The target is a DUF2789 domain-containing protein from Betaproteobacteria.

Target sequence (residues named without a prefix): MQPGHHRLQELFEQLGLPSAPEAIDAFITRHRPTSLGCALPDAPVWTPAQASFLREAIAADADWALPAEWLGQALCQPLPEG

Starting antibody Fv (heavy chain H: and light chain L:, each numbered sequentially): VH: QVQLQESGPGLVKPSETLSLTCTVSGFSISSYLYHWVRQAPGKGLEWLGVIFPTGRAHYNTPFTSRLTISVDTSKNQFSLKLSSVTAADTAVYYCARMKALALDHWGQGTLVTVSS VL: EIVLTQSPDFQSVTPKEKVTITCRASQSVESFLHWYQQKPDQSPKLLIKHASTLESGIPSRFSGSGSGTDFTLTINSLEAEDAATYYCQQSYDISRTFGQGTKLEIK

Co-folded model of the target and the binder:
């Protein structure tokens, strides 16, 4: 049984951030310009504790890995040209 | 239904190793991070360290040479070993769950006395 | 190391009074500051997370405010069961720290 049931809202709650859908969208919009090209835990927006949580969430490849990977794509990856 | 319970010997001799286990019930240990905190009699709270589901731990600086925190996910437990203890290590030891970067659930605590 | 300094160390209070406890951090912790209550012979209990968010099940007479380096826990209309020691704790850094504690006693 795969225990990766956490949603992006729950990840934001774990990071101590506002987690309503519009707050998440605003966070990504605001911080994307300084985060492009970073690995998610290395983005400049995080405190040391937040970065540590994200790094371990990805390394554990478990409950938090999926929403962390989604956030990494949204925050840290270039938008497709089209 | 979330419960954390510390267990281990209540009396340890000087220079020996203090060993405690925290048993978690009501949820999977792999979903959260866990901390150890202690409190000497009549004193404040002292953070000891945090354990990640990967088995990686981060320790409070004064304890890095003596403290080991480990996890056993098959038993839903994590553990603390503190070597070379002295009377200064007499304290109530708490395990705690981290949620949203805060410690939202604490065990009841277990007193460990270091005495000859 | 981020040092948290609470004030006062001890306060004797009368029921129904407003009580204010402060916590000052040696460097900014943004809003990553939490408050715990510890009653005699009990484990600590989370009261306030992220400076101002009340934990579920905590009475509304408790409130928190502040950001950066200066934080306040307020108890509006103190009740007898609020006699306890209160600790602030920062989660900005991987290495957590607690304030030294503030003990409240009922007169």
């Amino acid at each position: 049984m795969q225990p990766g049931h956490h949603r992006l809202q729950e990840l934001f709650e774990q990071l101590g951030l506002p987690s309503a859908p519009e707050a998440i969208d605003a966070f990504i919009t605001r911080h994307r310009p300084t985060s492009l090209g970073c690995a998610l835990p290395d983005a400049p927006v995080w405190t040391p504790a937040q970065a540590s949580f994200l790094r371990e969430a990805i390394a554990a490849d478990a409950d938090w890995a999926l929403p962390a990977e989604w956030l990494g794509q949204a925050l840290c990856q270039p938008l497709p040209e089209g | 239904q979330v419960q954390l319970q510390e267990s281990g010997p209540g009396l340890v001799k000087p220079s020996e190793t203090l060993s405690l286990t925290c048993t978690v019930s009501g949820f999977s240990i792999s979903s959260y991070l866990y901390h150890w905190v202690r409190q000497a009699p009549g004193k404040g709270l002292e953070w000891l360290g945090v354990i990640f589901p990967t088995g990686r731990a981060h320790y409070n600086t004064p304890f890095t040479s003596r403290l080991t925190i480990s996890v056993d996910t098959s038993k839903n437990q994590f553990s603390l070993k503190l070597s070379s203890v002295t009377a200064a290590d007499t304290a109530v030891y708490y395990c705690a769950r981290m949620k949203a970067l805060a410690l939202d659930h604490w065990g009841q605590g277990t007193l460990v006395t270091v005495s000859s | 190391e981020i040092v948290l300094t609470q004030s006062p160390d001890f306060q004797s209070v009368t029921p129904k009074e407003k009580v204010t406890i402060t916590c000052r951090a040696s460097q900014s912790v943004e809003s990553f500051l939490h408050w715990y209550q510890q009653k005699p012979d009990q484990s600590p209990k989370l009261l306030i997370k992220h400076a101002s968010t009340l934990e579920s099940g905590i009475p509304s007479r408790f409130s928190g405010s502040g950001s950066g380096t200066d934080f306040t826990l307020t108890i509006n209309s103190l009740e007898a069961e609020d006699a306890a020691t209160y600790y602030c704790q920062q989660s900005y850094d991987i290495s957590r720290t607690f304030g030294q504690g503030t003990k409240l006693e009922i007169k």

All structures and outcomes here are computed rather than measured, and real binding may differ.

## Variant 1

With H:Ser31Met and L:Tyr92Asn, the binder is predicted to grip the target far worse. In the starting parent sequence, H:Ser31 makes a hydrogen bond to Asp63 and a backbone hydrogen bond with Trp64. L:Tyr92 lies against Thr47 and Pro48, with backbone hydrogen bonds to Thr47 and Ala49. The variant cannot be placed reliably, so losing the serine hydroxyl or the aromatic ring is only a possible cause.

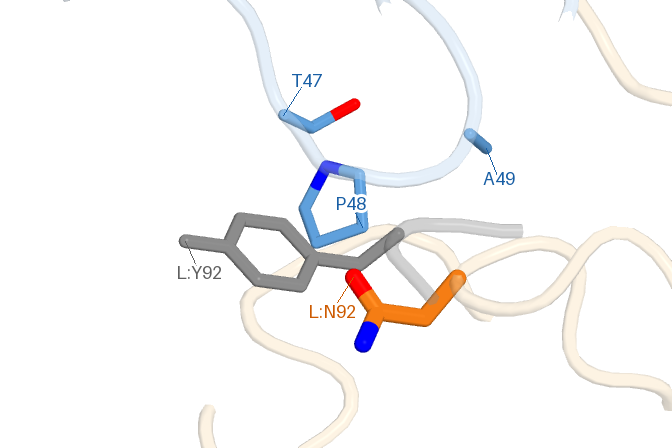
L:Tyr92Asn beside Thr47, Pro48 and Ala49, with the old side chain gray, the new one orange and target residues blue. Only one of the repeated predictions is pictured each time, with dashes for its possible hydrogen bonds; a bond that most other predictions lack is treated as absent in the text.

## Variant 2

The variant carrying H:Phe52Tyr and L:Arg96Pro is a stronger predicted binder than the parent sequence. H:Tyr52 keeps the ring's packing against Ser52 and Glu56 and adds a hydrogen bond to Ser52. L:Arg96 only grazes Ala49, and proline makes no lasting contact. Elsewhere, H:Tyr32 settles against Gln14. The added hydroxyl is a plausible cause, although proline could also help by shaping its loop. Both edits carry forward.

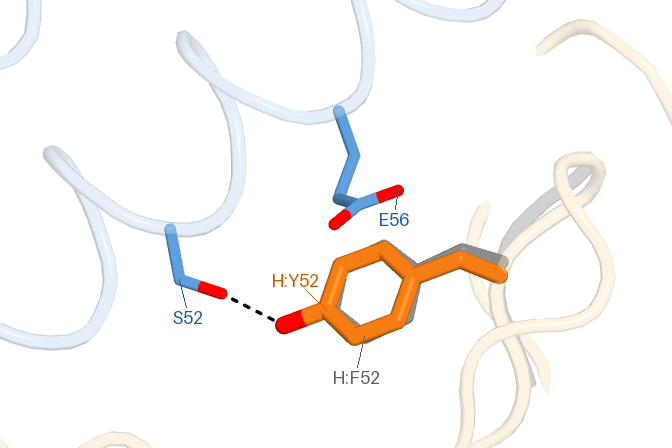
H:Phe52Tyr beside the target's Ser52 and Glu56.

## Variant 3

Relative to the parent sequence, H:Tyr32Leu with L:Ile94Val is expected to favor complex formation. Leucine rests against Gln14 as tyrosine does, while valine keeps isoleucine's contact with Pro48 but here loses Ser52. Smaller side chains appear sufficient, though the contacts do not explain the gain. Both edits join the parent sequence.

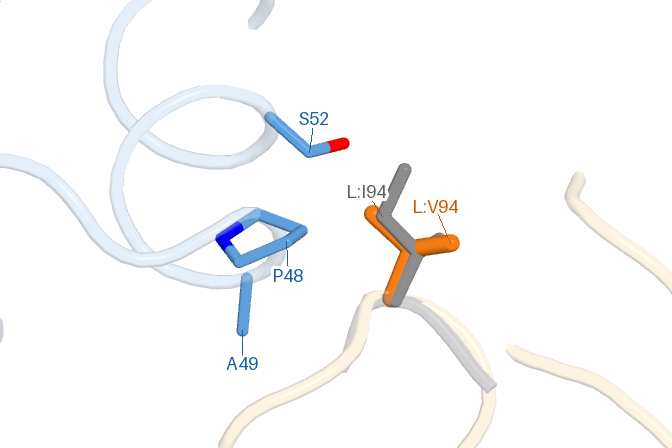
L:Ile94Val with Pro48, Ala49 and Ser52.

## Variant 4

With H:Lys99Asn and H:Leu101Asp, the modelled grip is far weaker. In the parent sequence, H:Lys99 only brushes Gln14, whereas H:Leu101 makes a hydrophobic contact with Leu15. No dependable arrangement emerges for the variant. Burying a carboxylate against leucine would probably be costly, but the lysine edit may also contribute. Neither is kept.

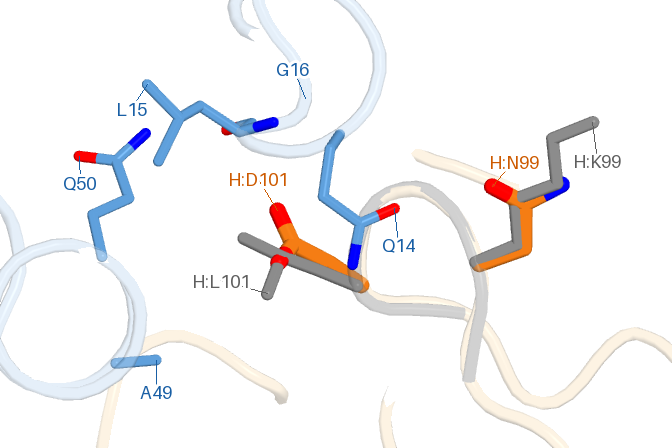
H:Leu101Asp and H:Lys99Asn overlaid on the parent's pose, near Gln14, Leu15 and Gly16.

## Variant 5

H:Arg56Tyr with H:Met98Thr gives a weaker predicted binder. Tyrosine still lies against Glu56 but cannot replace arginine's salt bridge to it. Both H:Met98 and H:Thr98 scarcely reach Gln14. The lost charge pairing is the likelier explanation, and the parent sequence stands.

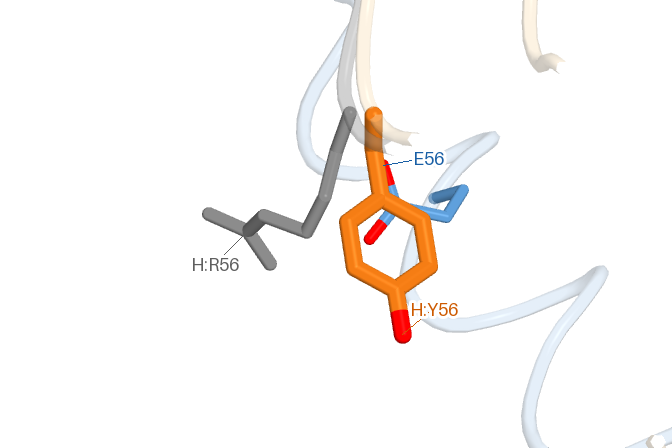
H:Arg56Tyr beside the target's Glu56.

## Variant 6

H:Tyr52Lys with L:Asp93Val is predicted to strongly disfavor complex formation. Lysine still hydrogen-bonds to Ser52 and contacts Glu56, but no longer packs against Ser52. L:Val93 leans on Pro48, which aspartate only skims, and H:Ser31 gains packing against Asp63. Meanwhile, H:Arg56 loses its packing with Glu56, as does L:Val94 with Pro48. A hydrogen bond alone may be a poor substitute for a well-seated ring. Both edits are dropped.

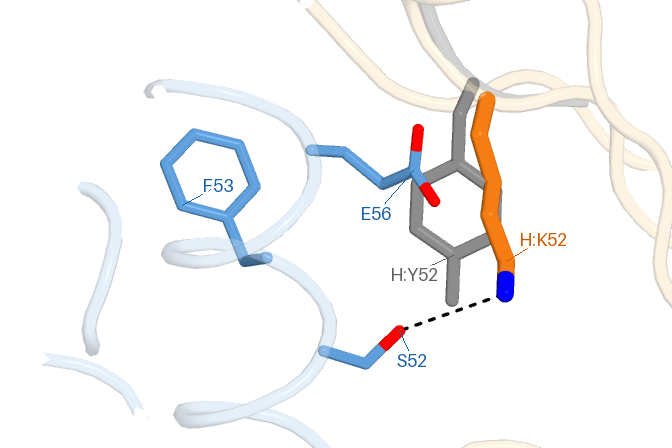
H:Tyr52Lys with Ser52, Phe53 and Glu56.

## Variant 7

With H:Ser30Asp and H:Tyr52Trp, the binder is expected to hold the target less well. Tryptophan retains Glu56 but loses both packing and hydrogen bonding with Ser52, and H:Thr54 comes away from Ala59. H:Asp30 gives up serine's faint contact with Asp63. The larger ring may fit poorly, or the aspartates may repel each other. The parent sequence is unchanged.

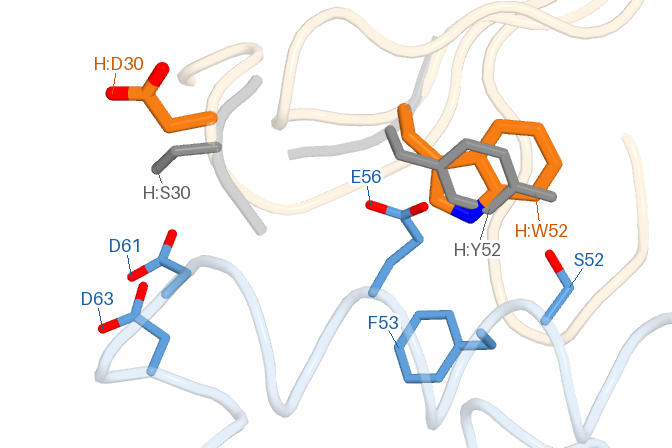
H:Tyr52Trp and H:Ser30Asp with Ser52, Phe53, Glu56, Asp61 and Asp63.

## Variant 8

The variant with H:Arg56Gly and H:Leu101Ile is a much weaker predicted binder. Glycine removes the side chain that forms a salt bridge with Glu56, while isoleucine reshapes the one that meets Leu15. Either could matter, but the variant's position on the target is too uncertain to tell. Neither edit carries forward.

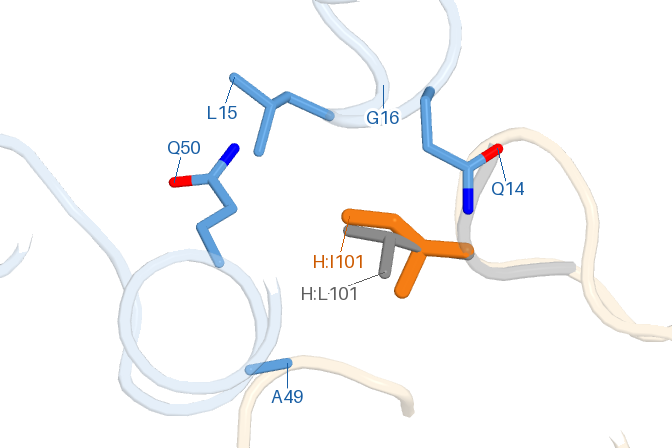
H:Leu101Ile superimposed on the parent's pose, near Gln14, Leu15 and Gly16.

## Variant 9

Relative to the parent sequence, H:Tyr52Phe with H:Met98Tyr is computed to disfavor the complex sharply. Phenylalanine keeps Glu56 but loses the hydrogen bond and packing with Ser52. H:Tyr98 lacks even methionine's marginal contact with Gln14. This fits a useful hydroxyl at H:52, although extra bulk at H:98 could also disturb the antibody's own packing. Both edits are set aside.

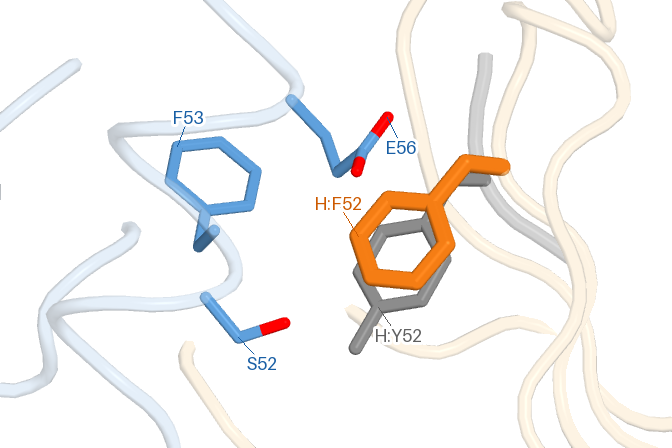
H:Tyr52Phe beside Ser52, Phe53 and Glu56.

## Variant 10

With H:Ser31Glu and H:Pro53Val, the predicted grip is far worse. The parent's H:Ser31 hydrogen-bonds with Asp63 and Trp64, while H:Pro53 just reaches Ala60. The variant yields no trustworthy complex. Glutamate would plausibly repel Asp63, and removing proline could loosen the loop facing Glu56. The parent sequence stays.

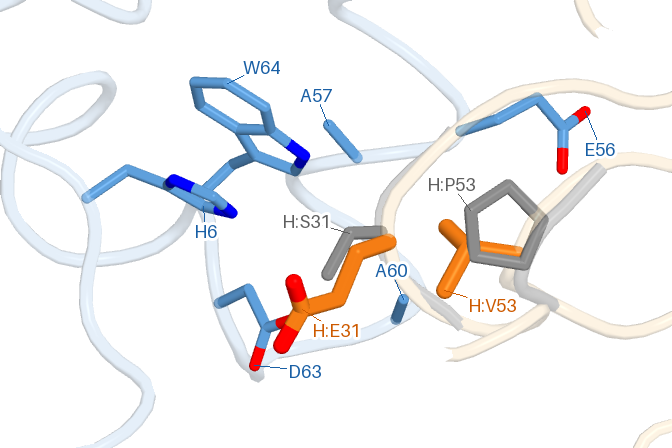
H:Ser31Glu and H:Pro53Val overlaid on the parent's pose, near His6, Ala60, Asp63 and Trp64.

## Variant 11

H:Leu33His with H:Thr54Arg makes a stronger predicted binder. Histidine takes over leucine's packing against Phe53, now ring against ring. H:Arg54 replaces threonine's hydrogen bond to Glu56 with a salt bridge and keeps Ala59, while giving up packing with Glu56 and Ala60. H:Arg56 also stops packing against Glu56. The new charge pair, the aromatic contact or both may outweigh these losses. Both edits enter the parent sequence.

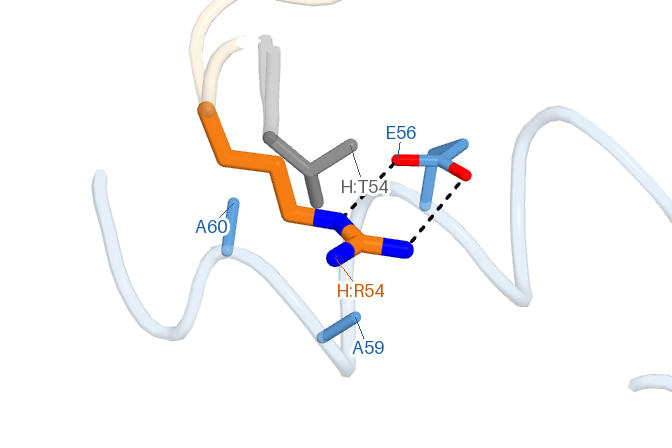
H:Thr54Arg with Glu56, Ala59 and Ala60.

## Variant 12

H:Ala100Thr with L:Ser91Val is expected to make complex formation much less favorable. Threonine preserves alanine's backbone hydrogen bond with Gln14 and adds packing against Glu13, while L:91 remains at the fringe of Ala49. These contacts do not account for the drop, though the branched side chains might crowd their loops. Neither edit is retained.

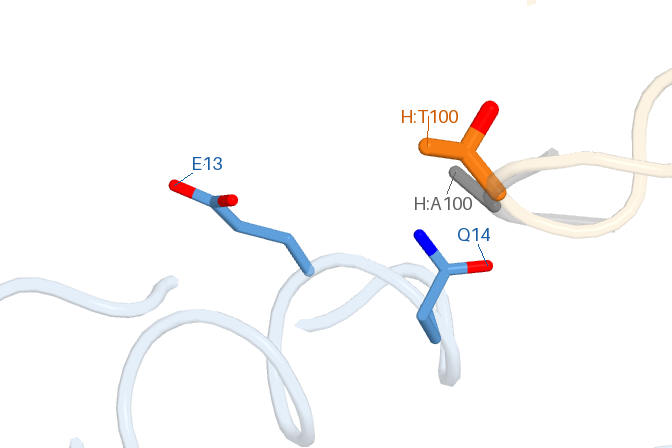
H:Ala100Thr beside Glu13 and Gln14.

## Variant 13

With H:Tyr52His and L:Tyr92Trp, the binder is modelled to grip far less well. Histidine packs against Glu56, which is also tyrosine's only clear contact in the current parent sequence. Tryptophan preserves the packing and backbone hydrogen bonds along Thr47, Pro48 and Ala49. The visible loss lies elsewhere, in the hydrogen bond from H:Ser31 to Asp63, suggesting a shift in how the antibody sits. Both edits are discarded.

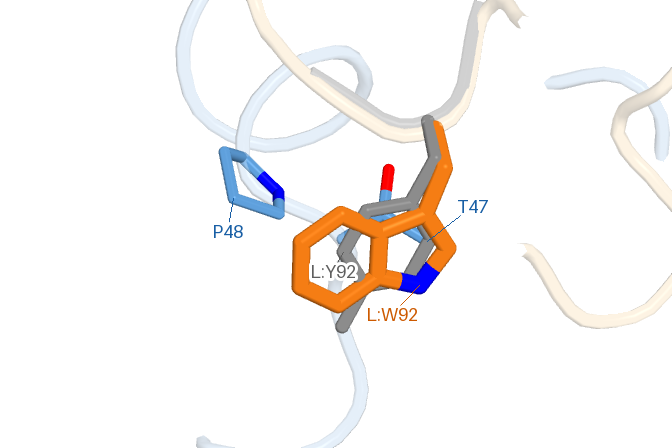
L:Tyr92Trp with Thr47 and Pro48.

## Variant 14

The variant bearing H:Ser30Arg and H:Leu32Thr is a weaker predicted binder. Like serine, H:Arg30 only grazes Asp63, forming no salt bridge. The shorter threonine hardly reaches Gln14, against which leucine packs. That loss may explain the outcome, even though H:Arg56 regains packing with Glu56. The parent sequence stands.

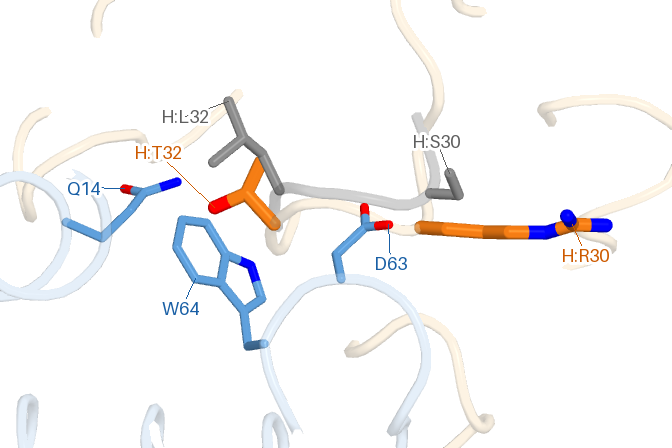
H:Leu32Thr and H:Ser30Arg with Gln14, Asp63 and Trp64.

## Variant 15

Relative to the parent sequence, H:Arg54Thr with H:Lys99Gln is predicted to disfavor the complex heavily. The edits remove the arginine that pairs with Glu56 and rests on Ala59, along with a lysine that merely skims Gln14. No reliable placement results. Since earlier parents form a modelled complex with H:Thr54, the lysine may matter more than its contact suggests. Neither edit is kept.

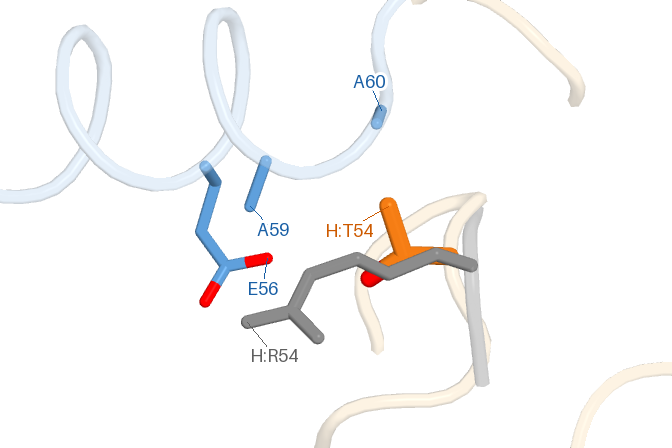
H:Arg54Thr superimposed on the parent's pose, beside Glu56, Ala59 and Ala60.

## What the target wants

The best design is variant 11, predicted to bind far better than the start, with a confidently modelled interface. It carries H:Tyr32Leu, H:Leu33His, H:Phe52Tyr, H:Thr54Arg, L:Ile94Val and L:Arg96Pro.

Its sequence: VH: QVQLQESGPGLVKPSETLSLTCTVSGFSISSLHYHWVRQAPGKGLEWLGVIYPRGRAHYNTPFTSRLTISVDTSKNQFSLKLSSVTAADTAVYYCARMKALALDHWGQGTLVTVSS VL: EIVLTQSPDFQSVTPKEKVTITCRASQSVESFLHWYQQKPDQSPKLLIKHASTLESGIPSRFSGSGSGTDFTLTINSLEAEDAATYYCQQSYDVSPTFGQGTKLEIK

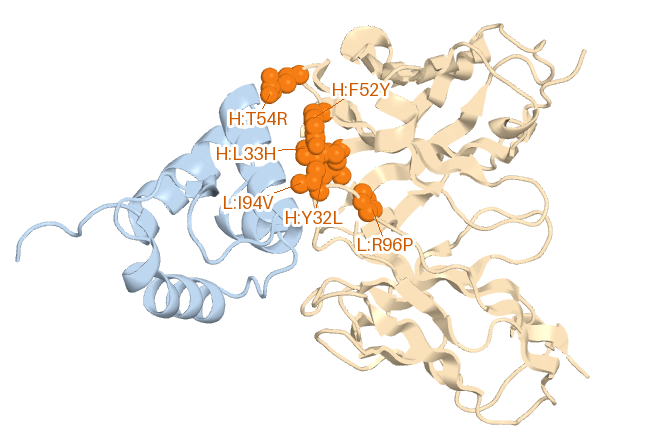
The whole final complex, with the target pale blue, the binder pale orange and side chains that differ from the start as orange spheres.

Because every variant pairs two edits, preferences at single positions remain inferences. Along the helix bearing Phe53 and Glu56, the predictions favor rings and a positive charge: H:His33 against Phe53, H:Tyr52 against Glu56, and H:Arg54 forming a salt bridge with Glu56 while contacting Ala59. Variants with Phe, Lys, Trp or His at H:52 all fare worse, although tyrosine's hydrogen bond to Ser52 is absent from the final model and cannot be the whole reason.

Near Asp63, they favor a small hydroxyl side chain, H:Ser31, which hydrogen-bonds with His6 and Asp63 and makes a backbone hydrogen bond with Trp64. Around Gln14 and Leu15, they favor leucines at H:32 and H:101, with the compact H:Ala100 making a backbone hydrogen bond to Gln14. The light chain supplies aromatic and nonpolar surface: L:Phe32 against Gly16 and Thr47, L:Tyr92 along Thr47 to Ala49 with its backbone hydrogen bonds, and L:Val94 against Pro48 and Ser52.

The predictions argue against long side chains at H:31, acidic ones near Asp63 or Leu15, and leaving Glu56 without an arginine partner. They also favor leaving H:Met98, H:Lys99 and L:Ser91 alone: these residues make little contact with the target, yet every variant that changes one fares worse.